A surface crowded with carboxylates is awkward to bind, because acidic side chains are comfortable in water and costly to bury. This site on a DUF7716 domain-containing protein from Gammaproteobacteria has many, alongside tyrosine, proline and isoleucine.

Target: MSNLEFEKPYTLEQLVRLLADGVKAASDFCVYTDEYELTGIPSLTCYLAGYPEIDDDDEELYPAFVRENNLELFFYGDQLEDVVRNALTQKANASASEIIDGINWYIKSDTFIDLA

Starting 65-residue minibinder: RRRRSPREKAELIRAIVRSQLKELERKLGNSEIVRRYREEFEKIREDDAEALRRLARILRELLRQ

Predicted complex (target, then binder):
Amino acid sequence: MSNLEFEKPYTLEQLVRLLADGVKAASDFCVYTDEYELTGIPSLTCYLAGYPEIDDDDEELYPAFVRENNLELFFYGDQLEDVVRNALTQKANASASEIIDGINWYIKSDTFIDLA
Amino acid sequence: RRRRSPREKAELIRAIVRSQLKELERKLGNSEIVRRYREEFEKIREDDAEALRRLARILRELLRQ
């Protein structure tokens, strides 16, 4: 049994497959990318790290790994897990490509895709 | 690089508070304090960034104890 690891590079396809298989992280996470444009593609490099904090100056303070590597926030972990779960509820054998379609739909619409 | 809109900032702070409440529950269990802050969070309008920031600061201090 393995856990999703923080500060490790995954492709989005790998991450989606692990999430679909029920693999969990040890703590709450966000997904960060090294891409400026935030569109989900299978080869997108993703990292897990913690949520930002609100500091004493009311500014968002991202984890050190995120700041030091100039990463961009791609997805909140809880919402990503919901997108994956929703896709699998609609289609138990949904492919990584179909789940990524759901991710991109969610980014655009704040709603879950219909996998017909 | 694009700056966050007011709506996107409120969404980020809401996500932070969700995570803080989960961590607080891990530390304190399903206590009255955790339930009261969850109720306060649920009453805040989703676009009320100032109220969300105030709650996030409170929870941050509780978690530092």
């Amino acid at each position: 049994m393995s856990n999703l690891e923080f500060e490790k590079p995954y492709t989005l396809e790998q991450l989606v497959r692990l999430l679909a298989d029920g693999v969990k992280a040890a703590s709450d996470f966000c997904v960060y990318t090294d891409e400026y444009e935030l569109t989900g593609i299978p080869s997108l490099t993703c990292y897990l790290a913690g949520y930002p904090e609100i500091d004493d100056d009311d500014e968002e303070l991202y984890p050190a790994f995120v700041r030091e590597n100039n990463l961009e926030l791609f997805f909140y972990g809880d919402q990503l897990e919901d997108v994956v779960r929703n896709a699998l509820t609609q289609k138990a054998n949904a492919s990584a490509s179909e789940i990524i379609d759901g991710i991109n739909w969610y980014i655009k619409s704040d709603t879950f895709i219909d996998l017909a | 690089r694009r700056r966050r809109s007011p709506r996107e900032k409120a969404e980020l702070i809401r996500a932070i508070v969700r995570s803080q409440l989960k961590e607080l529950e891990r530390k304190l269990g399903n206590s009255e304090i955790v339930r009261r802050y969850r109720e306060e969070f649920e009453k805040i309008r989703e676009d009320d960034a100032e109220a969300l920031r105030r709650l996030a600061r409170i929870l941050r201090e509780l978690l530092r104890q």

All structures and binding effects here are computed, and only experiments could confirm them. The binder engages mainly through helices 1 and 3. Each step mutates the baseline, meaning the best design so far. Residues belong to the binder unless labelled as the target's.

Step 1 is p.Arg1Met + p.Ala56Arg. Arg1, in the N-terminal loop, grazes target Glu72, and Ala56 in helix 3 rests on target Ile54. The pair is predicted to be tolerated, without gain, so the baseline stays. Met1 remains peripheral, while Arg56 adds a hydrogen bond to the target Ile54 backbone, perhaps offset by lost packing along helix 1.

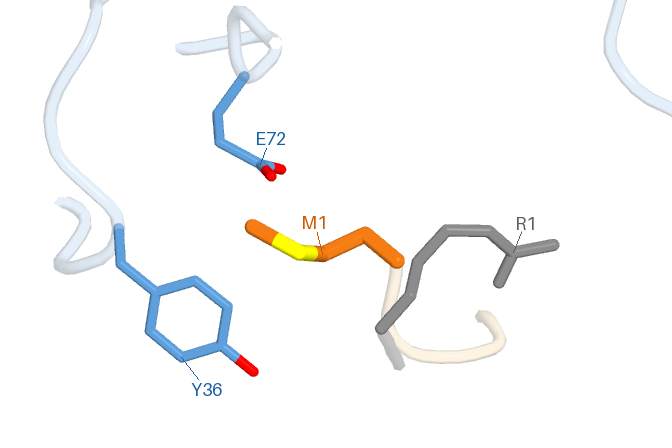
p.Arg1Met near target Tyr36 and Glu72, with the old binder overlaid on the new pose (old side chain gray, new orange, target blue). In every panel, a dashed line is a polar contact in that particular model; the description keeps to bonds found in a majority of the models.

Step 2 is p.Arg7Lys + p.Arg53Ile. Arg7 in helix 1 has no stable partner, and Arg53 in helix 3 lies against target Asp58. The modelled interaction gets stronger, and both mutations are kept. Lys7 brushes target Asp110, Ile53 still meets target Asp58, and Arg18 gains packing against target Gln79. These modest changes don't clearly explain the improvement.

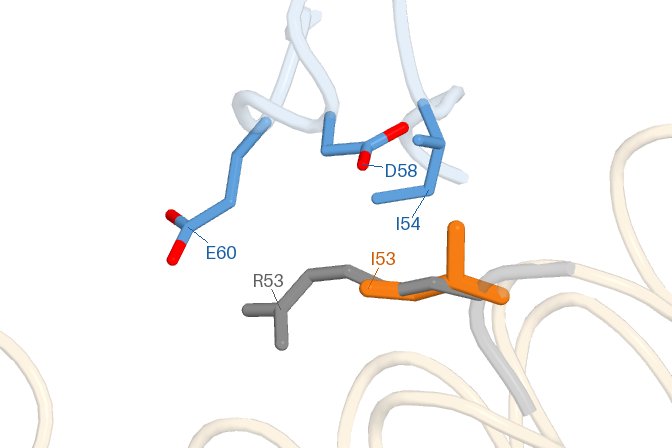
p.Arg53Ile beside target Ile54, Asp58 and Glu60.

Step 3 tries p.Ala15Leu + p.Arg57Tyr. Ala15 in helix 1 sits against target Tyr51 and Tyr76. Arg57 in helix 3 forms a salt bridge with target Asp58 and hydrogen-bonds to the target Asp55 backbone. This is predicted to be severely damaging. Leu15 touches the same rings and Tyr57 hydrogen-bonds to both old partners, but the salt bridge is gone. Lost charge or an awkward leucine fit could be responsible.

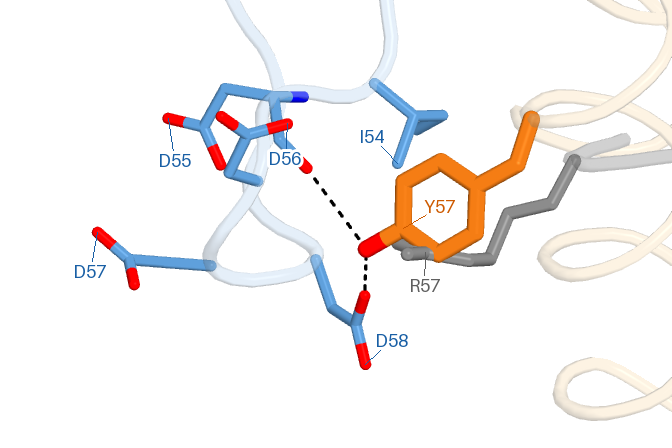
p.Arg57Tyr with the target stretch from Ile54 to Asp58.

Step 4, p.Leu12Lys + p.Ile16Trp, changes the middle of helix 1. Leu12 contacts target Pro52, Glu60 and Tyr76, while Ile16 covers target Pro52, Glu53 and Ile54. The modelled interaction gets much weaker. No reliable binding pose emerges, so the new contacts are unknown. Burying a charge beside a bulky indole plausibly disrupts the hydrophobic packing.

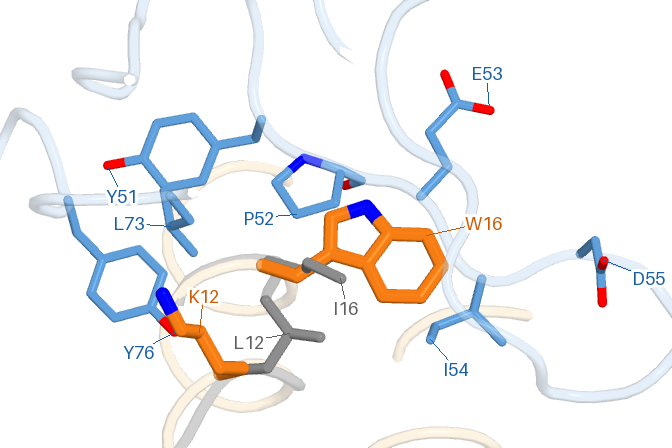
p.Leu12Lys + p.Ile16Trp overlaid on the earlier pose, near target Pro52, Ile54 and Tyr76.

Step 5 is p.Arg1Ile + p.Ala15Leu. Arg1 has no lasting contact in this baseline, and Ala15 faces target Tyr51 and Tyr76. The prediction is heavily damaging. Ile1 only skims target Tyr36 and Glu72. Leu15 keeps both tyrosines, but Arg18 leaves target Gln79 and Arg26 loses its salt bridge to target Asp28, suggesting that leucine nudges helix 1 out of place.

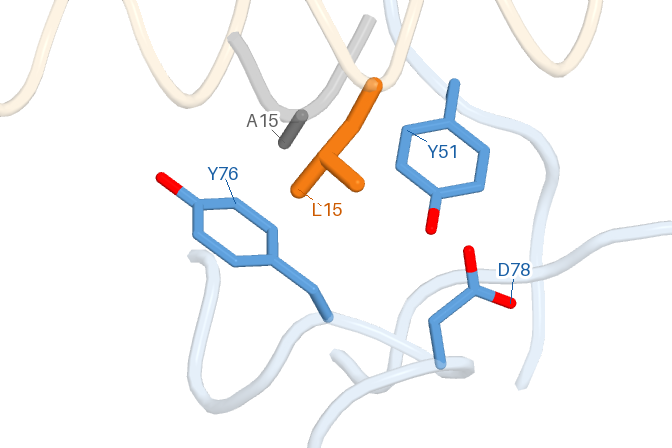
p.Ala15Leu among target Tyr51, Tyr76 and Asp78.

Step 6 combines p.Leu12Phe + p.Arg60Lys. Leu12 nestles against target Pro52, Glu60 and Tyr76. Arg60 in helix 3 pairs with target Asp56 and hydrogen-bonds to the target Ile54 backbone. The modelled interaction weakens. Phe12 trades target Tyr76 for target Ile54 and Tyr62, and Lys60 hardly reaches target Ile54. Either the ring's different fit or the lost polar contacts could account for it.

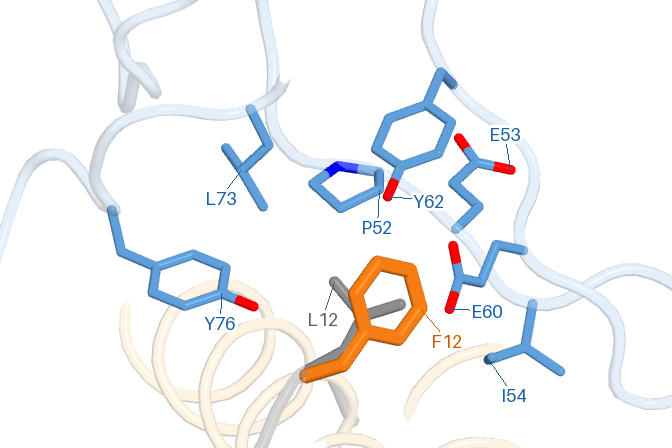
p.Leu12Phe with target Pro52, Ile54, Glu60, Tyr62 and Tyr76.

Step 7 is p.Arg57Lys + p.Arg60Lys. These arginines pair with target Asp58 and Asp56 respectively, and both bond to the target backbone. The swap is predicted to be advantageous and becomes the baseline. Lys57 retains the bridge to target Asp58, while Lys60 pairs with target Glu53 and bonds to the target Ile54 backbone. The shorter cations may suit this acidic stretch together, and Lys60 is evidently not harmful in every context.

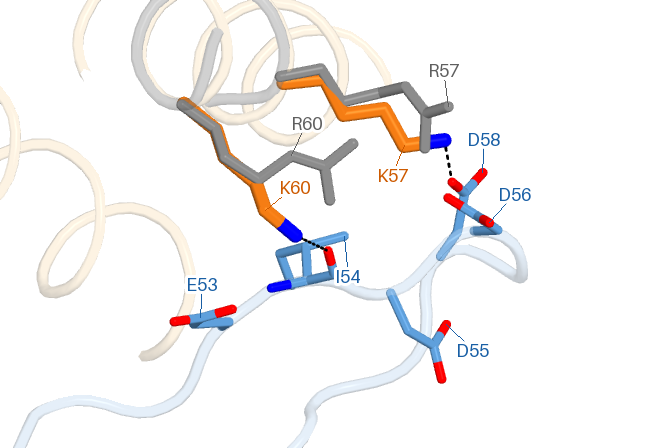
p.Arg57Lys + p.Arg60Lys facing target Glu53, Ile54, Asp56 and Asp58.

Step 8 applies p.Ile53Arg + p.Lys57Arg to two residues that meet target Asp58, by packing and by a salt bridge respectively. A much weaker modelled interaction results. Arg53 takes over that bridge, Arg57 is left without a steady partner, and Lys60 loses its pairing with target Glu53. Charge placement seems to matter more than total positive charge.

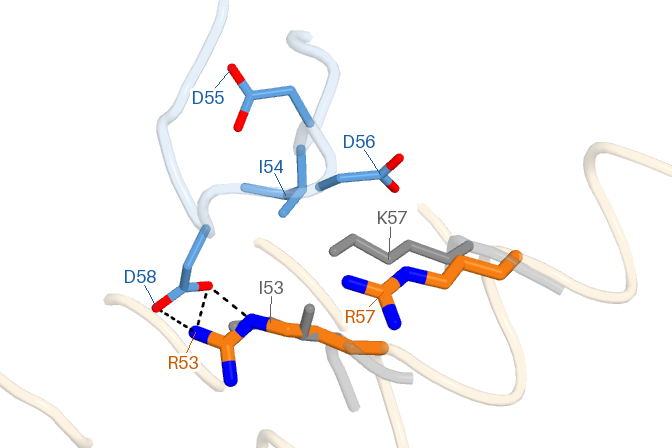
p.Ile53Arg + p.Lys57Arg near target Ile54, Asp55, Asp56 and Asp58.

Step 9 is p.Leu12Asn + p.Arg18Gly. Leu12 lies on target Pro52, Glu60 and Tyr76. Further along helix 1, Arg18 pairs with target Asp78 and leans on target Gln79. The mutations are predicted to be very damaging. Asn12 hydrogen-bonds to target Glu60 and Tyr76 but leaves target Pro52, and Gly18 holds nothing. The new bonds probably cannot repay those losses, and glycine may also loosen the helix.

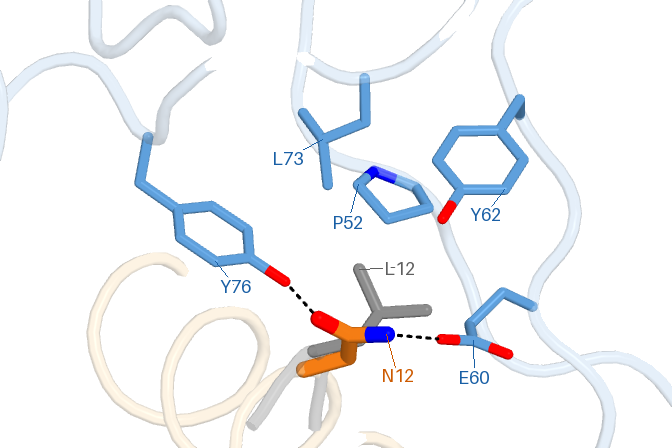
p.Leu12Asn beside target Pro52, Glu60 and Tyr76.

Step 10 tries p.Lys9Phe + p.Arg18Glu. Lys9 in helix 1 pairs with target Glu59 and bonds to the target Asp58 backbone, while Arg18 engages target Asp78 and Gln79. The modelled interaction gets weaker. Phe9 settles against target Glu60 and Glu18 finds no regular partner. The likely cost is losing the salt bridges while bringing negative charge toward an acidic surface.

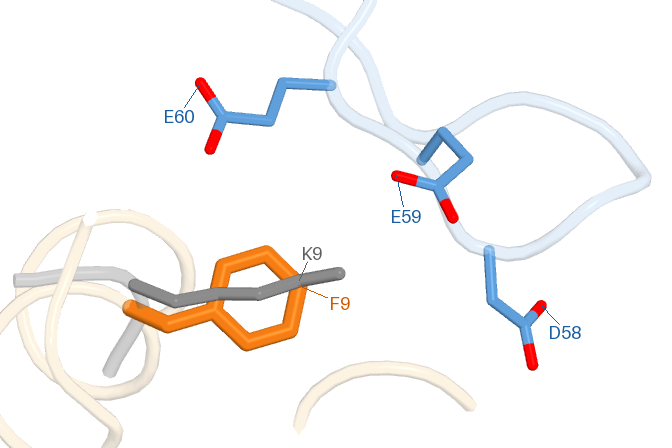
p.Lys9Phe next to target Asp58, Glu59 and Glu60.

Step 11 is p.Arg18Tyr + p.Lys60Asn, at residues that form salt bridges with target Asp78 and Glu53 respectively. It is predicted to be strongly damaging. Each replacement makes only glancing contact with its acid, suggesting that neutral polar groups are poor substitutes for cations at one or both positions.

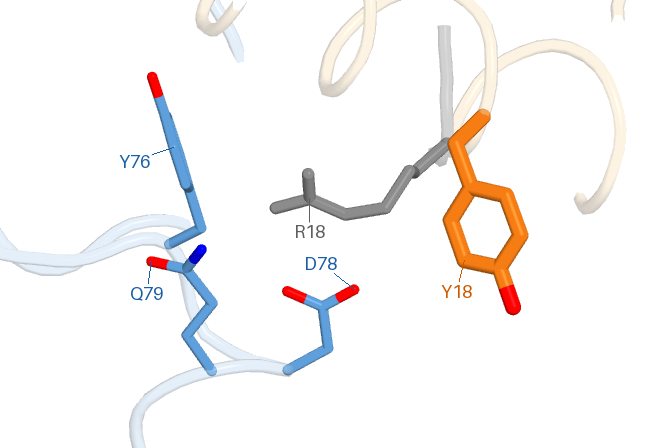
p.Arg18Tyr near target Tyr76, Asp78 and Gln79.

Step 12 brings p.Lys7Leu + p.Leu12Asn. Lys7 just reaches target Asp110, and Leu12 contacts target Pro52, Glu60 and Tyr76. The modelled interaction comes out weaker. Leu7 makes no steady contact, while Asn12 hydrogen-bonds to target Glu60, Tyr62 and Tyr76. Arg4 loses its bond to target Tyr62, and Lys60 loses its polar contacts. Again, hydrogen bonds at position 12 seem not to replace nonpolar packing.

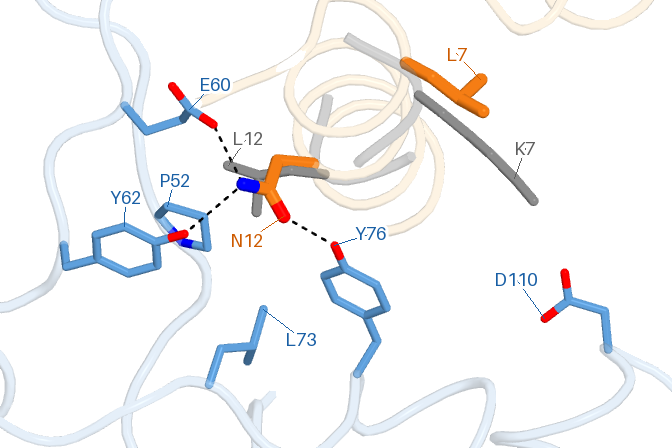
p.Lys7Leu + p.Leu12Asn with target Glu60, Tyr62, Tyr76 and Asp110.

Step 13 is p.Ala15Leu + p.Lys60Leu. Ala15 touches target Tyr51 and Tyr76, and Lys60 holds target Glu53 and the target Ile54 backbone. The predicted effect is severely damaging. Leu60 can make neither polar contact. Leu15 stays on the rings, but Arg18 parts from target Gln79, as in every Leu15 variant. That pattern casts suspicion on Leu15, although it is never tested alone.

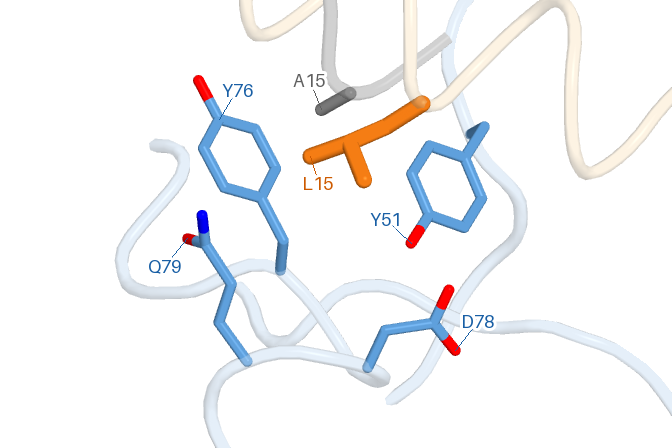
p.Ala15Leu with target Tyr51, Tyr76, Asp78 and Gln79.

Step 14 tries p.Ala15Arg + p.Ile53Arg, where Ala15 meets the same target tyrosines and Ile53 abuts target Asp58. This is predicted to be tolerated, leaving the baseline unchanged. Arg15 lies along both rings and takes over the bridge to target Asp78 from Arg18. Arg53 pairs with target Glu60 and bonds to the target Asp58 backbone. Size alone therefore seems not to be leucine's problem at position 15. An unbranched chain reaching an acid may fit better, though Arg53 could be masking a cost.

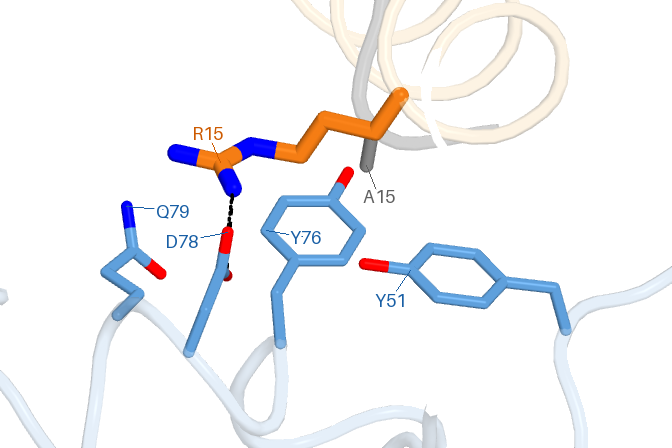
p.Ala15Arg among target Tyr51, Tyr76, Asp78 and Gln79.

Step 15 is p.Ile13Val + p.Ser19Lys, both in helix 1. Ile13 grazes target Ile54, while Ser19 hydrogen-bonds to target Asp28 and touches target Tyr51. The modelled interaction gets stronger, and this becomes the baseline. Val13 fits against target Ile54, and Lys19 lies on target Asp28 and Tyr51 without forming a salt bridge. Snugger packing or general charge attraction may help, even though Leu12 and Ala15 each give up a tyrosine contact.

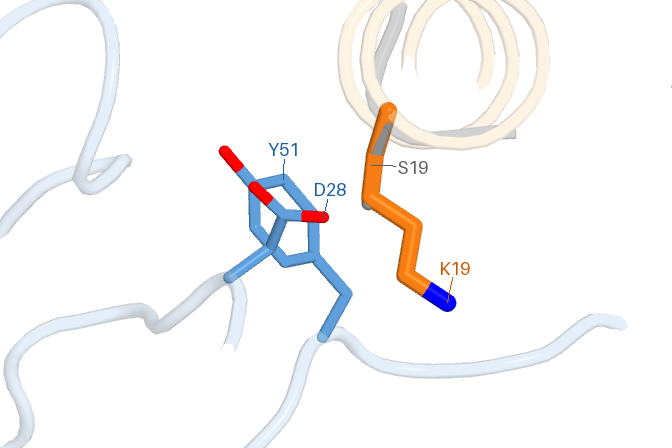
p.Ser19Lys beside target Asp28 and Tyr51.

Step 16 is p.Lys7Arg + p.Glu11Arg. Lys7 now has no stable contact, and Glu11 in helix 1 sits near the like-charged target Asp110. The pair is predicted to be tolerated, about level with the baseline, and is not kept. Arg7 stays unengaged, while Arg11 forms a salt bridge with target Asp110. The contacts don't explain why this brings no gain.

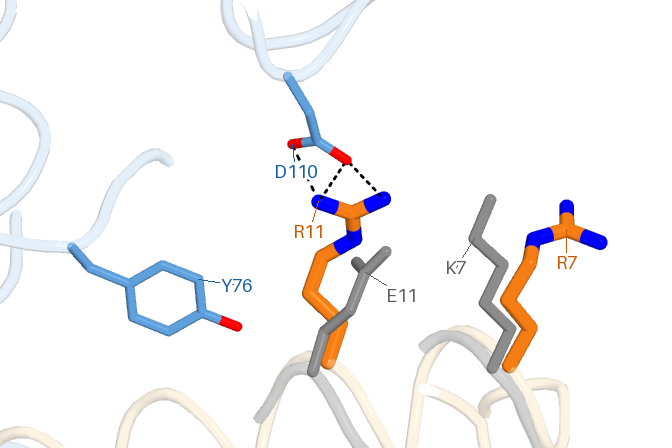
p.Lys7Arg + p.Glu11Arg with target Tyr76 and Asp110.

The best design comes from step 15 and is predicted to be far better than the start. It carries p.Arg7Lys + p.Ile13Val + p.Ser19Lys + p.Arg53Ile + p.Arg57Lys + p.Arg60Lys.

Final sequence: RRRRSPKEKAELVRAIVRKQLKELERKLGNSEIVRRYREEFEKIREDDAEALIRLAKILKELLRQ

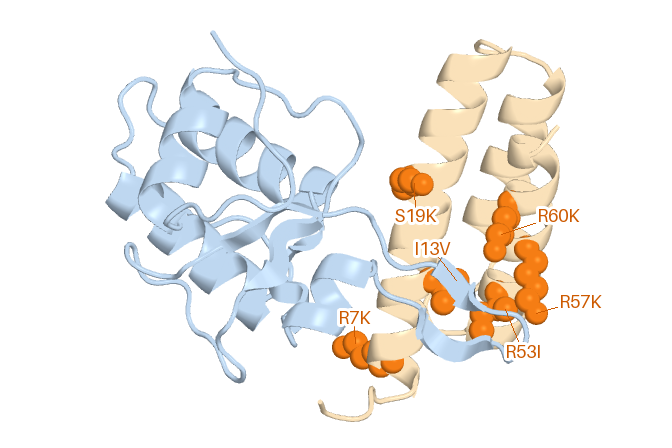
The final complex, with the target pale blue, the binder pale orange and side chains that differ from the start as orange spheres.

The predictions favor a compact nonpolar centre on helix 1, with Leu12, Val13, Ala15 and Ile16 covering target Pro52, Ile54 and Tyr76. Around it they favor cations that reach particular acids: Arg4 to target Glu60, Arg18 to target Asp78, and Lys19, Lys22 and Arg26 around target Asp28, with Lys9 bonding to the target Asp58 backbone. On helix 3, the preferred combination is Ile53 and Lys57 at target Asp58, plus Lys60 at target Glu53.

Because the mutations come in pairs, individual blame is tentative. Still, the predictions argue against polar or aromatic residues at position 12, leucine at 15, tryptophan at 16, and removing the positive charge at 9, 18, 57 or 60. Extra arginines bring no dependable predicted benefit even when they form salt bridges, so check what each new contact displaces.